Antibody Fv variants against an acyl carrier protein

Target, acyl carrier protein from Bacillota: MEELVIKNLMEQLELSRDEITPDSRFVEDFSMDSLDMVEMLIDLEKQTGIKIPNEEIKDIRTVGELVRYLEAKKG

Starting Fv (numbered sequentially per chain, its residues marked VH or VL): VH: QVQLVQSGAEVKKPGASVKVSCKASGYTFTSYTMHWVRQAPGQGLEWMGRINPKNGVTKYAPRLQDRVTMTRDTSTSTVYMELSSLRSEDTAVYYCARRDLGSKGYWGQGTTVTVSS VL: DVVMTQSPLSLPVTLGQPASISCKSSQSLLLGDDVILLNWFQQRPGQSPRRLIYWGNLRDSGVPDRFSGSGSGTDFTLKISRVEAEDVGVYYCMQFDTPARTFGQGTRLEIK

The predicted pose of the binder on its target:
């Protein structure tokens, strides 16, 4: 899951691997807005089959939190 | 349909500055980072830096960071690369390139900058 | 900076024969088990570079299937199964593990 999340962030934001850590914050560190978040989550859903409800997106503020959420939902 | 069109060739003297433009069309300009790469005559490719056009955040190659400035104008969908204190070794073709990690890569046609005394 | 070393620097090939270009990195470009942080570019004479291979082994749109990329860790290879006249040019690997992207020095492919 972590590799997949990192790969998608590198594609969308054109970051290098060492710019992405578990503590990296989507809004504060990557300047993502809500549309950026939804776009990333749609791409991840296509790859994983895991859909994140819009109301739960607010609880996912860092890369590590997203990875833990997806790992908890693995089917 | 994606196009990157660069400004024309420049001839400069040592110590001057050059500003090369790259106008993007056929896609959502703010969604993709723009890179600059140069190639001296008979030499390989050198990455110069990148700019995120959404927020203007840049990263530069360490060798160039004291002399290069990258900017963008979202109203015209244009990025700019300015290189100051030009030297003869800055003679090169300068390319803009739209991001290439997960979708098609697109390159501008190149802008020749000649620095001669 | 991550140093990328290509070999050979010059590659004369008979038309219709295979070609193989090596790229070695000064650090691993592997993310996890199988994600490769390396692209290959082709520059035909007088043209802008174009991406051929991304993420180590994926062909870009419009790239013929005679091109393939492989490798792991620090060792990567671009292969052309049957060289055609249009393949003449210079080939570069590029790493994107670090913020400062770095290219290999290039391999010039020629038809002998």
């Amino acid at each position: 899951m972590e590799e997949l999340v990192i790969k998608n962030l590198m594609e969308q934001l054109e970051l290098s691997r060492d710019e992405i850590t578990p503590d990296s914050r989507f809004v504060e560190d990557f300047s993502m807005d809500s549309l950026d978040m939804v776009e990333m989550l749609i791409d991840l859903e296509k790859q994983t089959g895991i859909k994140i409800p819009n109301e739960e997106i607010k609880d996912i503020r860092t890369v590590g939190e997203l990875v833990r959420y997806l790992e908890a939902k693995k089917g | 349909q994606v196009q990157l069109v660069q400004s024309g060739a420049e001839v400069k003297k040592p110590g001057a500055s050059v500003k090369v433009s790259c106008k993007a069309s056929g896609y959502t300009f703010t969604s993709y980072t723009m890179h600059w790469v140069r190639q001296a005559p008979g030499q390989g490719l050198e990455w110069m830096g990148r700019i995120n056009p959404k927020n203007g955040v840049t990263k530069y190659a360490p060798r160039l960071q004291d002399r290069v400035t990258m900017t963008r104008d979202t109203s015209t969908s244009t990025v700019y690369m300015e290189l100051s204190s030009l030297r003869s070794e800055d003679t090169a073709v300068y390319y803009c390139a739209r991001r290439d990690l997960g979708s098609k890569g697109y390159w501008g046609q190149g802008t020749t900058v000649t620095v001669s005394s | 900076d991550v140093v990328m070393t290509q070999s050979p620097l010059s590659l004369p090939v008979t038309l219709g024969q295979p070609a193989s270009i090596s790229c070695k990195s000064s650090q691993s470009l592997l993310l996890g088990d199988d994600v490769i942080l390396l692209n290959w570019f082709q520059q035909r004479p007088g043209q802008s570079p174009r991406r051929l291979i991304y993420w180590g082994n994926l062909r870009d749109s419009g790239v013929p299937d005679r091109f393939s990329g492989s490798g792991s860790g620090t060792d990567f290879t671009l292969k052309i199964s049957r060289v055609e006249a249009e393949d003449v040019g210079v080939y570069y690997c590029m790493q994107f593990d670090t913020p400062a992207r770095t290219f290999g020095q290039g391999t010039r492919l020629e038809i002998k």

Every structure here was computed rather than measured, and each outcome reflects how a structure prediction model scored the interface.

1. The first mutant was VH G102→I + VL D97→A. The glycine had grazed target E11, while the aspartate held target R17 through a salt bridge and a backbone hydrogen bond. It scored below the starting design. No reliable pose emerged, so neither substitution could be singled out.

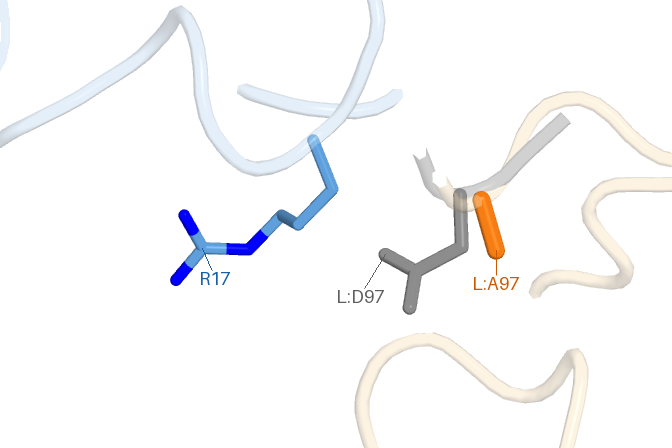
VL D97→A beside target R17, with the old side chain gray, the new one orange and the target blue. The close-ups each come from a single predicted structure, whose polar contacts are dashed; the description keeps to bonds found in a majority of the models.

2. VH D100→L replaced a CDR-H3 aspartate that only brushed target E14. This mutant scored far above the start and became the current lead. The backbones of VH L100, L101 and G102 all now hydrogen-bonded to E14, although VL D97 lost its salt bridge. Removing a negative charge probably let the loop close around the glutamate.

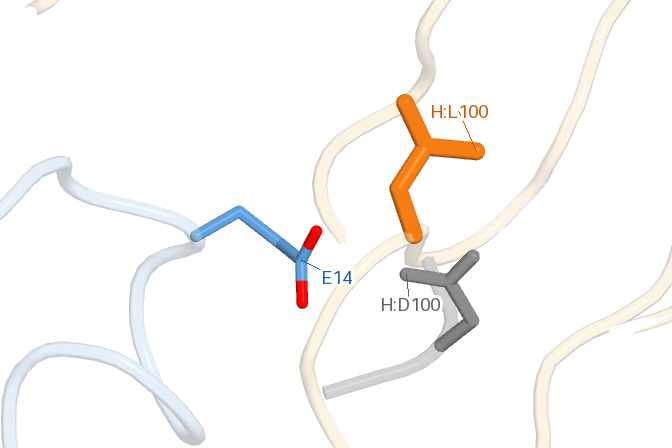
VH D100→L beside target E14.

3. In VH R99→K + VL L31→D, the arginine had rested on target E14 and bonded to the Q12 backbone, and the leucine had lain against target E3, I6 and R17. The pair scored below the current lead. The lysine kept only E14, and the aspartate formed a salt bridge with R17 but left E3 and I6. The new ion pair apparently did not repay those losses.

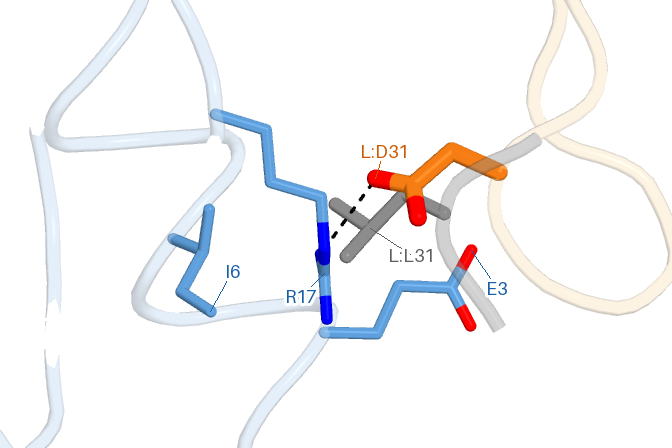
VL L31→D with target E3, I6 and R17.

4. VH R99→K + VL L37→F combined the same lysine with a change to the leucine lying on target M10 and R17. The result scored below the current lead. The phenylalanine kept both partners, and the lysine touched target E14 and the E11 backbone, but VL F96 lost its backbone bond to R17. Either substitution may have nudged the fit.

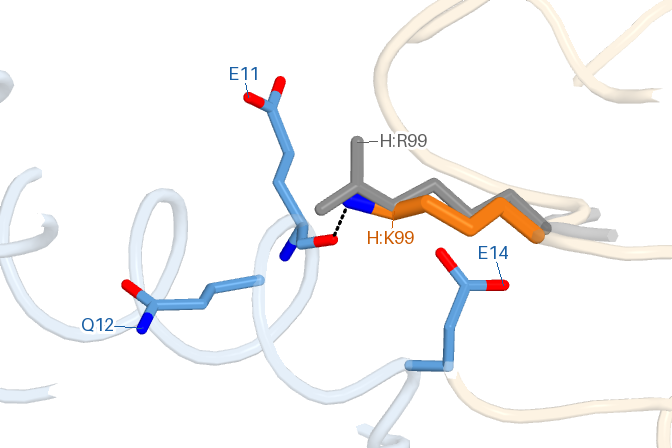
VH R99→K with target E11, Q12 and E14.

5. VH K54→L + VL W55→N replaced a lysine paired with target D33 and D36, and a tryptophan covering target K7, M10 and E11. It scored far below the current lead and could not be placed with confidence. Losing the charge facing two aspartates was a plausible cause, though the tryptophan substitution may have contributed.

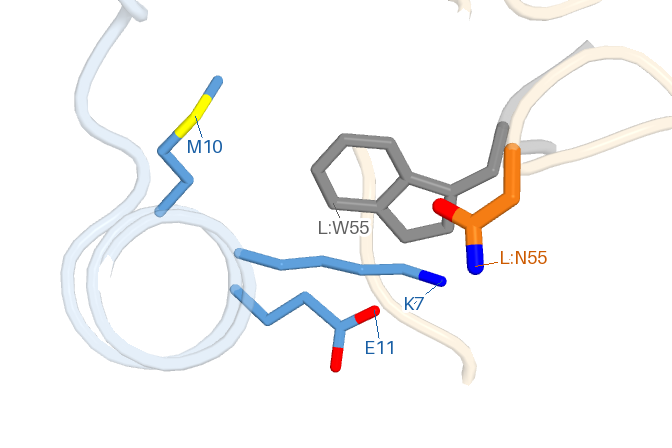
VL W55→N, laid onto the earlier design's pose, with target K7, M10 and E11.

6. VH G102→K altered a glycine whose backbone bonded to target E14. On its own, this substitution scored far below the current lead. The lysine reached target E39 for a salt bridge, but the bond to E14 was gone. The turn probably needed glycine's small size or backbone freedom.

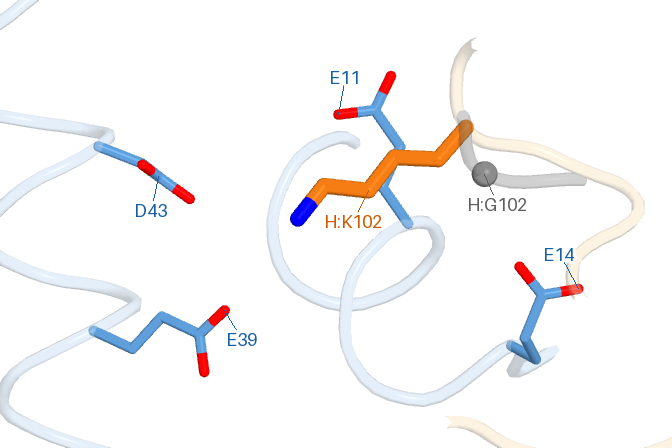
VH G102→K with target E11, E14, E39 and D43.

7. VH L101→Y enlarged a residue that sat on target M10 and bonded to E14 through its backbone. The mutant scored below the current lead. The tyrosine kept those contacts and added packing and hydrogen bonds at target E14 and L15, yet VL lost links to E3, E14 and S16. Accommodating the ring may have disturbed the neighbouring loops.

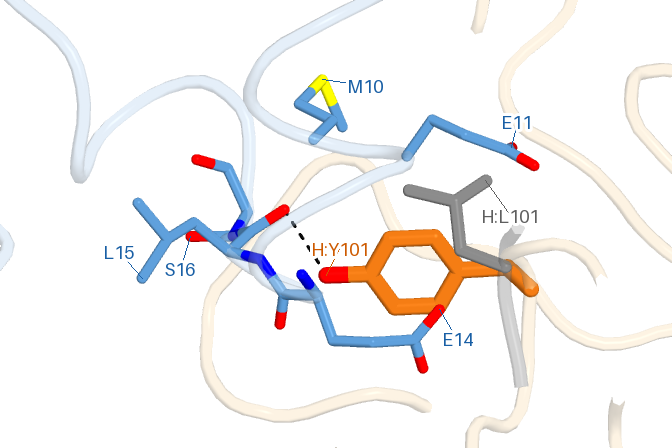
VH L101→Y with target M10, E11, E14, L15 and S16.

8. VH L101→Y + G102→K changed two adjacent residues whose backbones held target E14. Together they scored far below the current lead. The pose was too uncertain to read, but the drop agreed with the cost of each substitution alone.

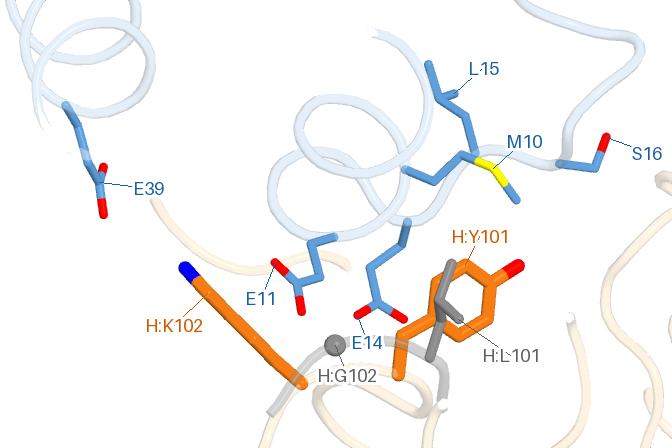
VH L101→Y + G102→K with target M10, E14, L15 and E39.

9. VH L101→Y + VL D97→A joined the tyrosine to the removal of an aspartate that bonded backbone to backbone with target R17 and D18, its charge close to D18. This scored below the current lead. Alanine preserved both bonds without the repulsion, and the tyrosine bonded to the target backbone from E14 to S16. Any electrostatic relief seemed too small to offset the tyrosine.

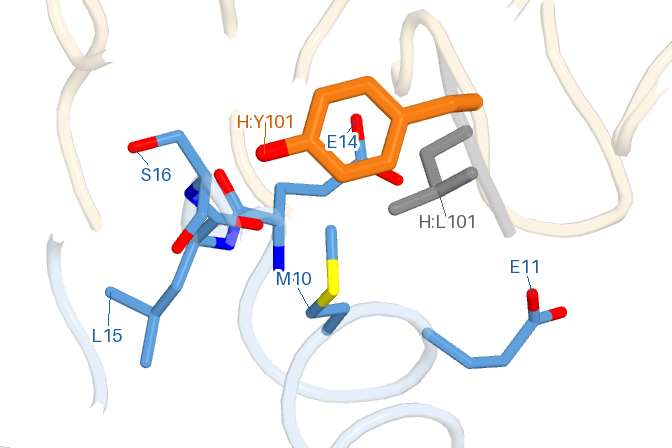
VH L101→Y among target M10, E11, E14, L15 and S16.

10. VH H35→K + VL L31→E replaced a histidine hydrogen-bonded to target E14 and the leucine against target E3, I6 and R17. The mutant scored far below the current lead, with no dependable pose. Lysine may have missed the histidine's geometry, and glutamate would likely sit poorly beside acidic E3 and nonpolar I6.

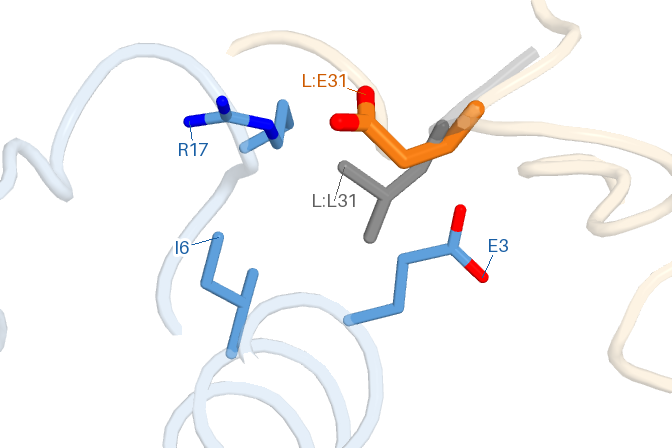
VL L31→E, laid onto the earlier design's pose, with target E3, I6 and R17.

11. In VH G102→S + VL D34→E, the glycine had bonded to target E14 and the aspartate had sat near the like charge of target E3. The combination scored far below the current lead. The serine touched target E11 instead of E14, VH L101 left target M10, and the new glutamate found no stable partner. Even a small side chain appeared to upset the turn, although serine was not tested alone.

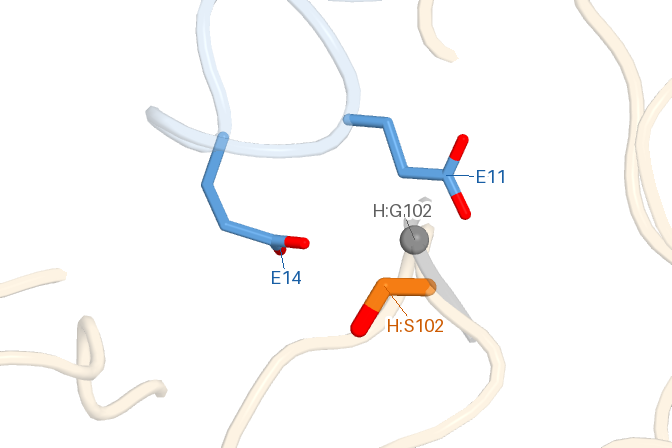
VH G102→S with target E11 and E14.

12. VH R99→K + VL F96→T changed the arginine on target E14 and a phenylalanine that leaned on target M10 and bonded to the R17 backbone. It scored far below the current lead. The lysine still touched E14, and threonine kept the backbone bond but lost M10. Since the other VH R99→K mutants fell less, the missing aromatic packing probably mattered.

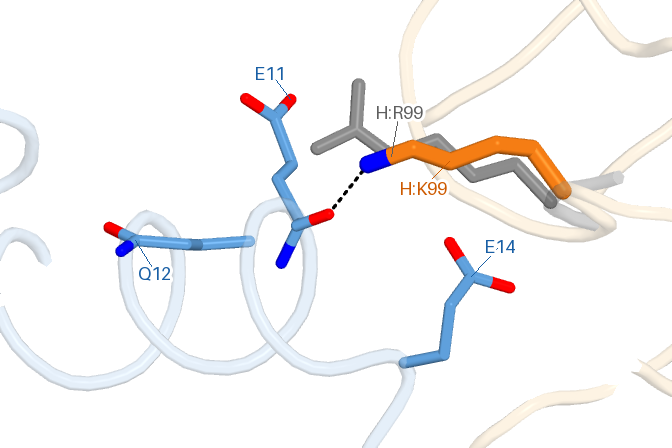
VH R99→K near target E11, Q12 and E14.

13. VL G32→I + L37→R altered a glycine skimming target E3 and the leucine on target M10 and R17. This CDR-L1 pair scored far below the current lead. Without a trustworthy pose the cause stayed uncertain, but arginine could have repelled R17, and isoleucine could have strained the loop.

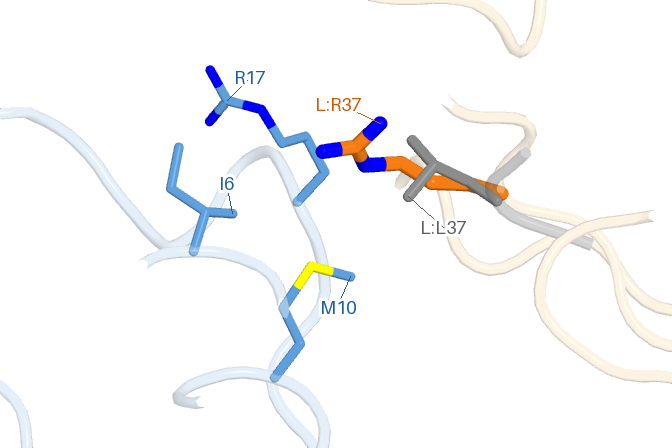
VL L37→R, laid onto the earlier design's pose, with target I6, M10 and R17.

14. VL W55→V + P99→Y replaced the tryptophan over target K7, M10 and E11 and a proline against target E19. The mutant scored about level with the current lead and was not carried forward. Valine retained only K7, while the tyrosine kept E19 and added a backbone bond to target D18. A loss and a gain may have cancelled, or both may have been small.

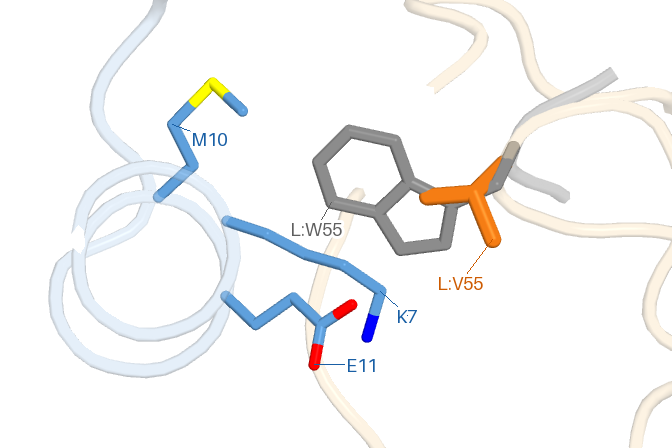
VL W55→V with target K7, M10 and E11.

15. VH K54→R + VL P99→S exchanged the lysine bridging target D33 and D36 and the same proline. Scoring above the current lead, it took that place. Arginine kept both salt bridges, the serine backbone bonded to target S16 and D18, and VH N55 reached the target S31 backbone. Replacing proline frees a backbone NH, which may have helped, but the arginine could share the credit.

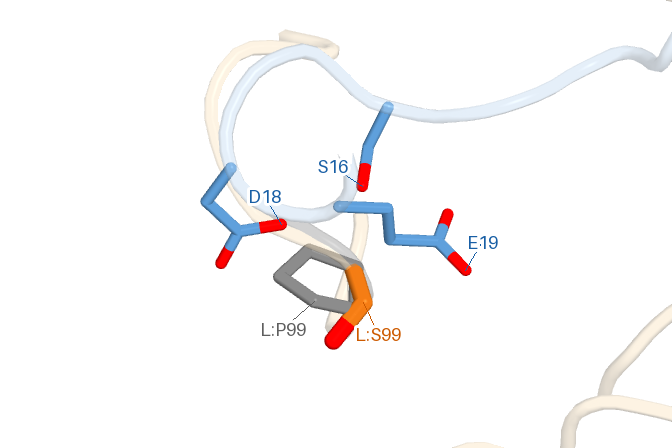
VL P99→S with target S16, D18 and E19.

16. VH T33→Y + VL R101→P changed a threonine resting on target E14 and an arginine bonded to the E14 backbone. The pair scored above the current lead and was kept. The tyrosine spanned target L13 and E14, the proline made only glancing contact with target S16, and VL T98 took over the bond to S16 from VL S99. Broader packing or a reshaped CDR-L3 could explain the gain.

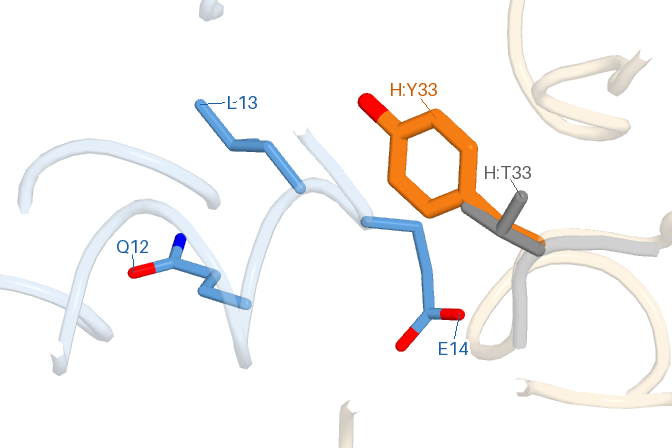
VH T33→Y with target Q12, L13 and E14.

The best design was mutant 16, carrying VH T33→Y + K54→R + D100→L and VL P99→S + R101→P. It scored far above the start, with a confidently predicted interface.

Final sequence: VH: QVQLVQSGAEVKKPGASVKVSCKASGYTFTSYYMHWVRQAPGQGLEWMGRINPRNGVTKYAPRLQDRVTMTRDTSTSTVYMELSSLRSEDTAVYYCARRLLGSKGYWGQGTTVTVSS VL: DVVMTQSPLSLPVTLGQPASISCKSSQSLLLGDDVILLNWFQQRPGQSPRRLIYWGNLRDSGVPDRFSGSGSGTDFTLKISRVEAEDVGVYYCMQFDTSAPTFGQGTRLEIK

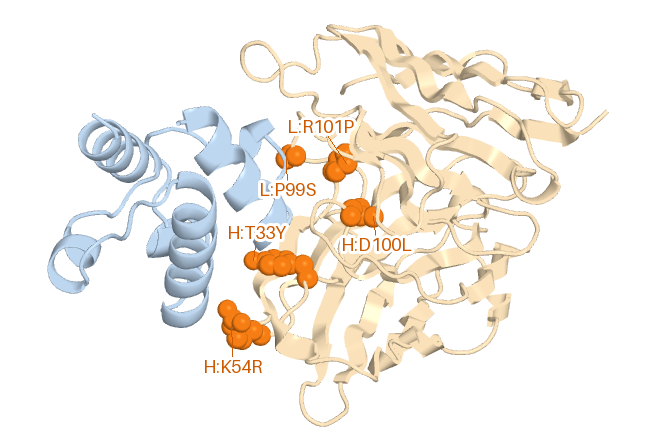
The final complex, with the target pale blue, the binder pale orange and side chains that differ from the start as orange spheres.

The predictions favored a binder that enclosed target E14, using VH H35, R50 and R99 and the backbone of VH 100–102. The clearest preferences, from single substitutions, were leucine over aspartate at VH 100, leucine over tyrosine at VH 101 and glycine over lysine at VH 102.

On the weaker evidence of paired substitutions and contacts, they favored nonpolar side chains at VL 31, 37 and 96 against target I6, M10 and R17. Positive charge suited VH 54, facing target D33 and D36, and VH 50, facing target E19. Tyrosine at VH 33, serine at VL 99 and proline at VL 101 each belonged to an improving pair. The things to avoid were an acid beside target E14, added bulk in the CDR-H3 turn, and charged or polar replacements at those nonpolar VL positions, even when they offered a new salt bridge.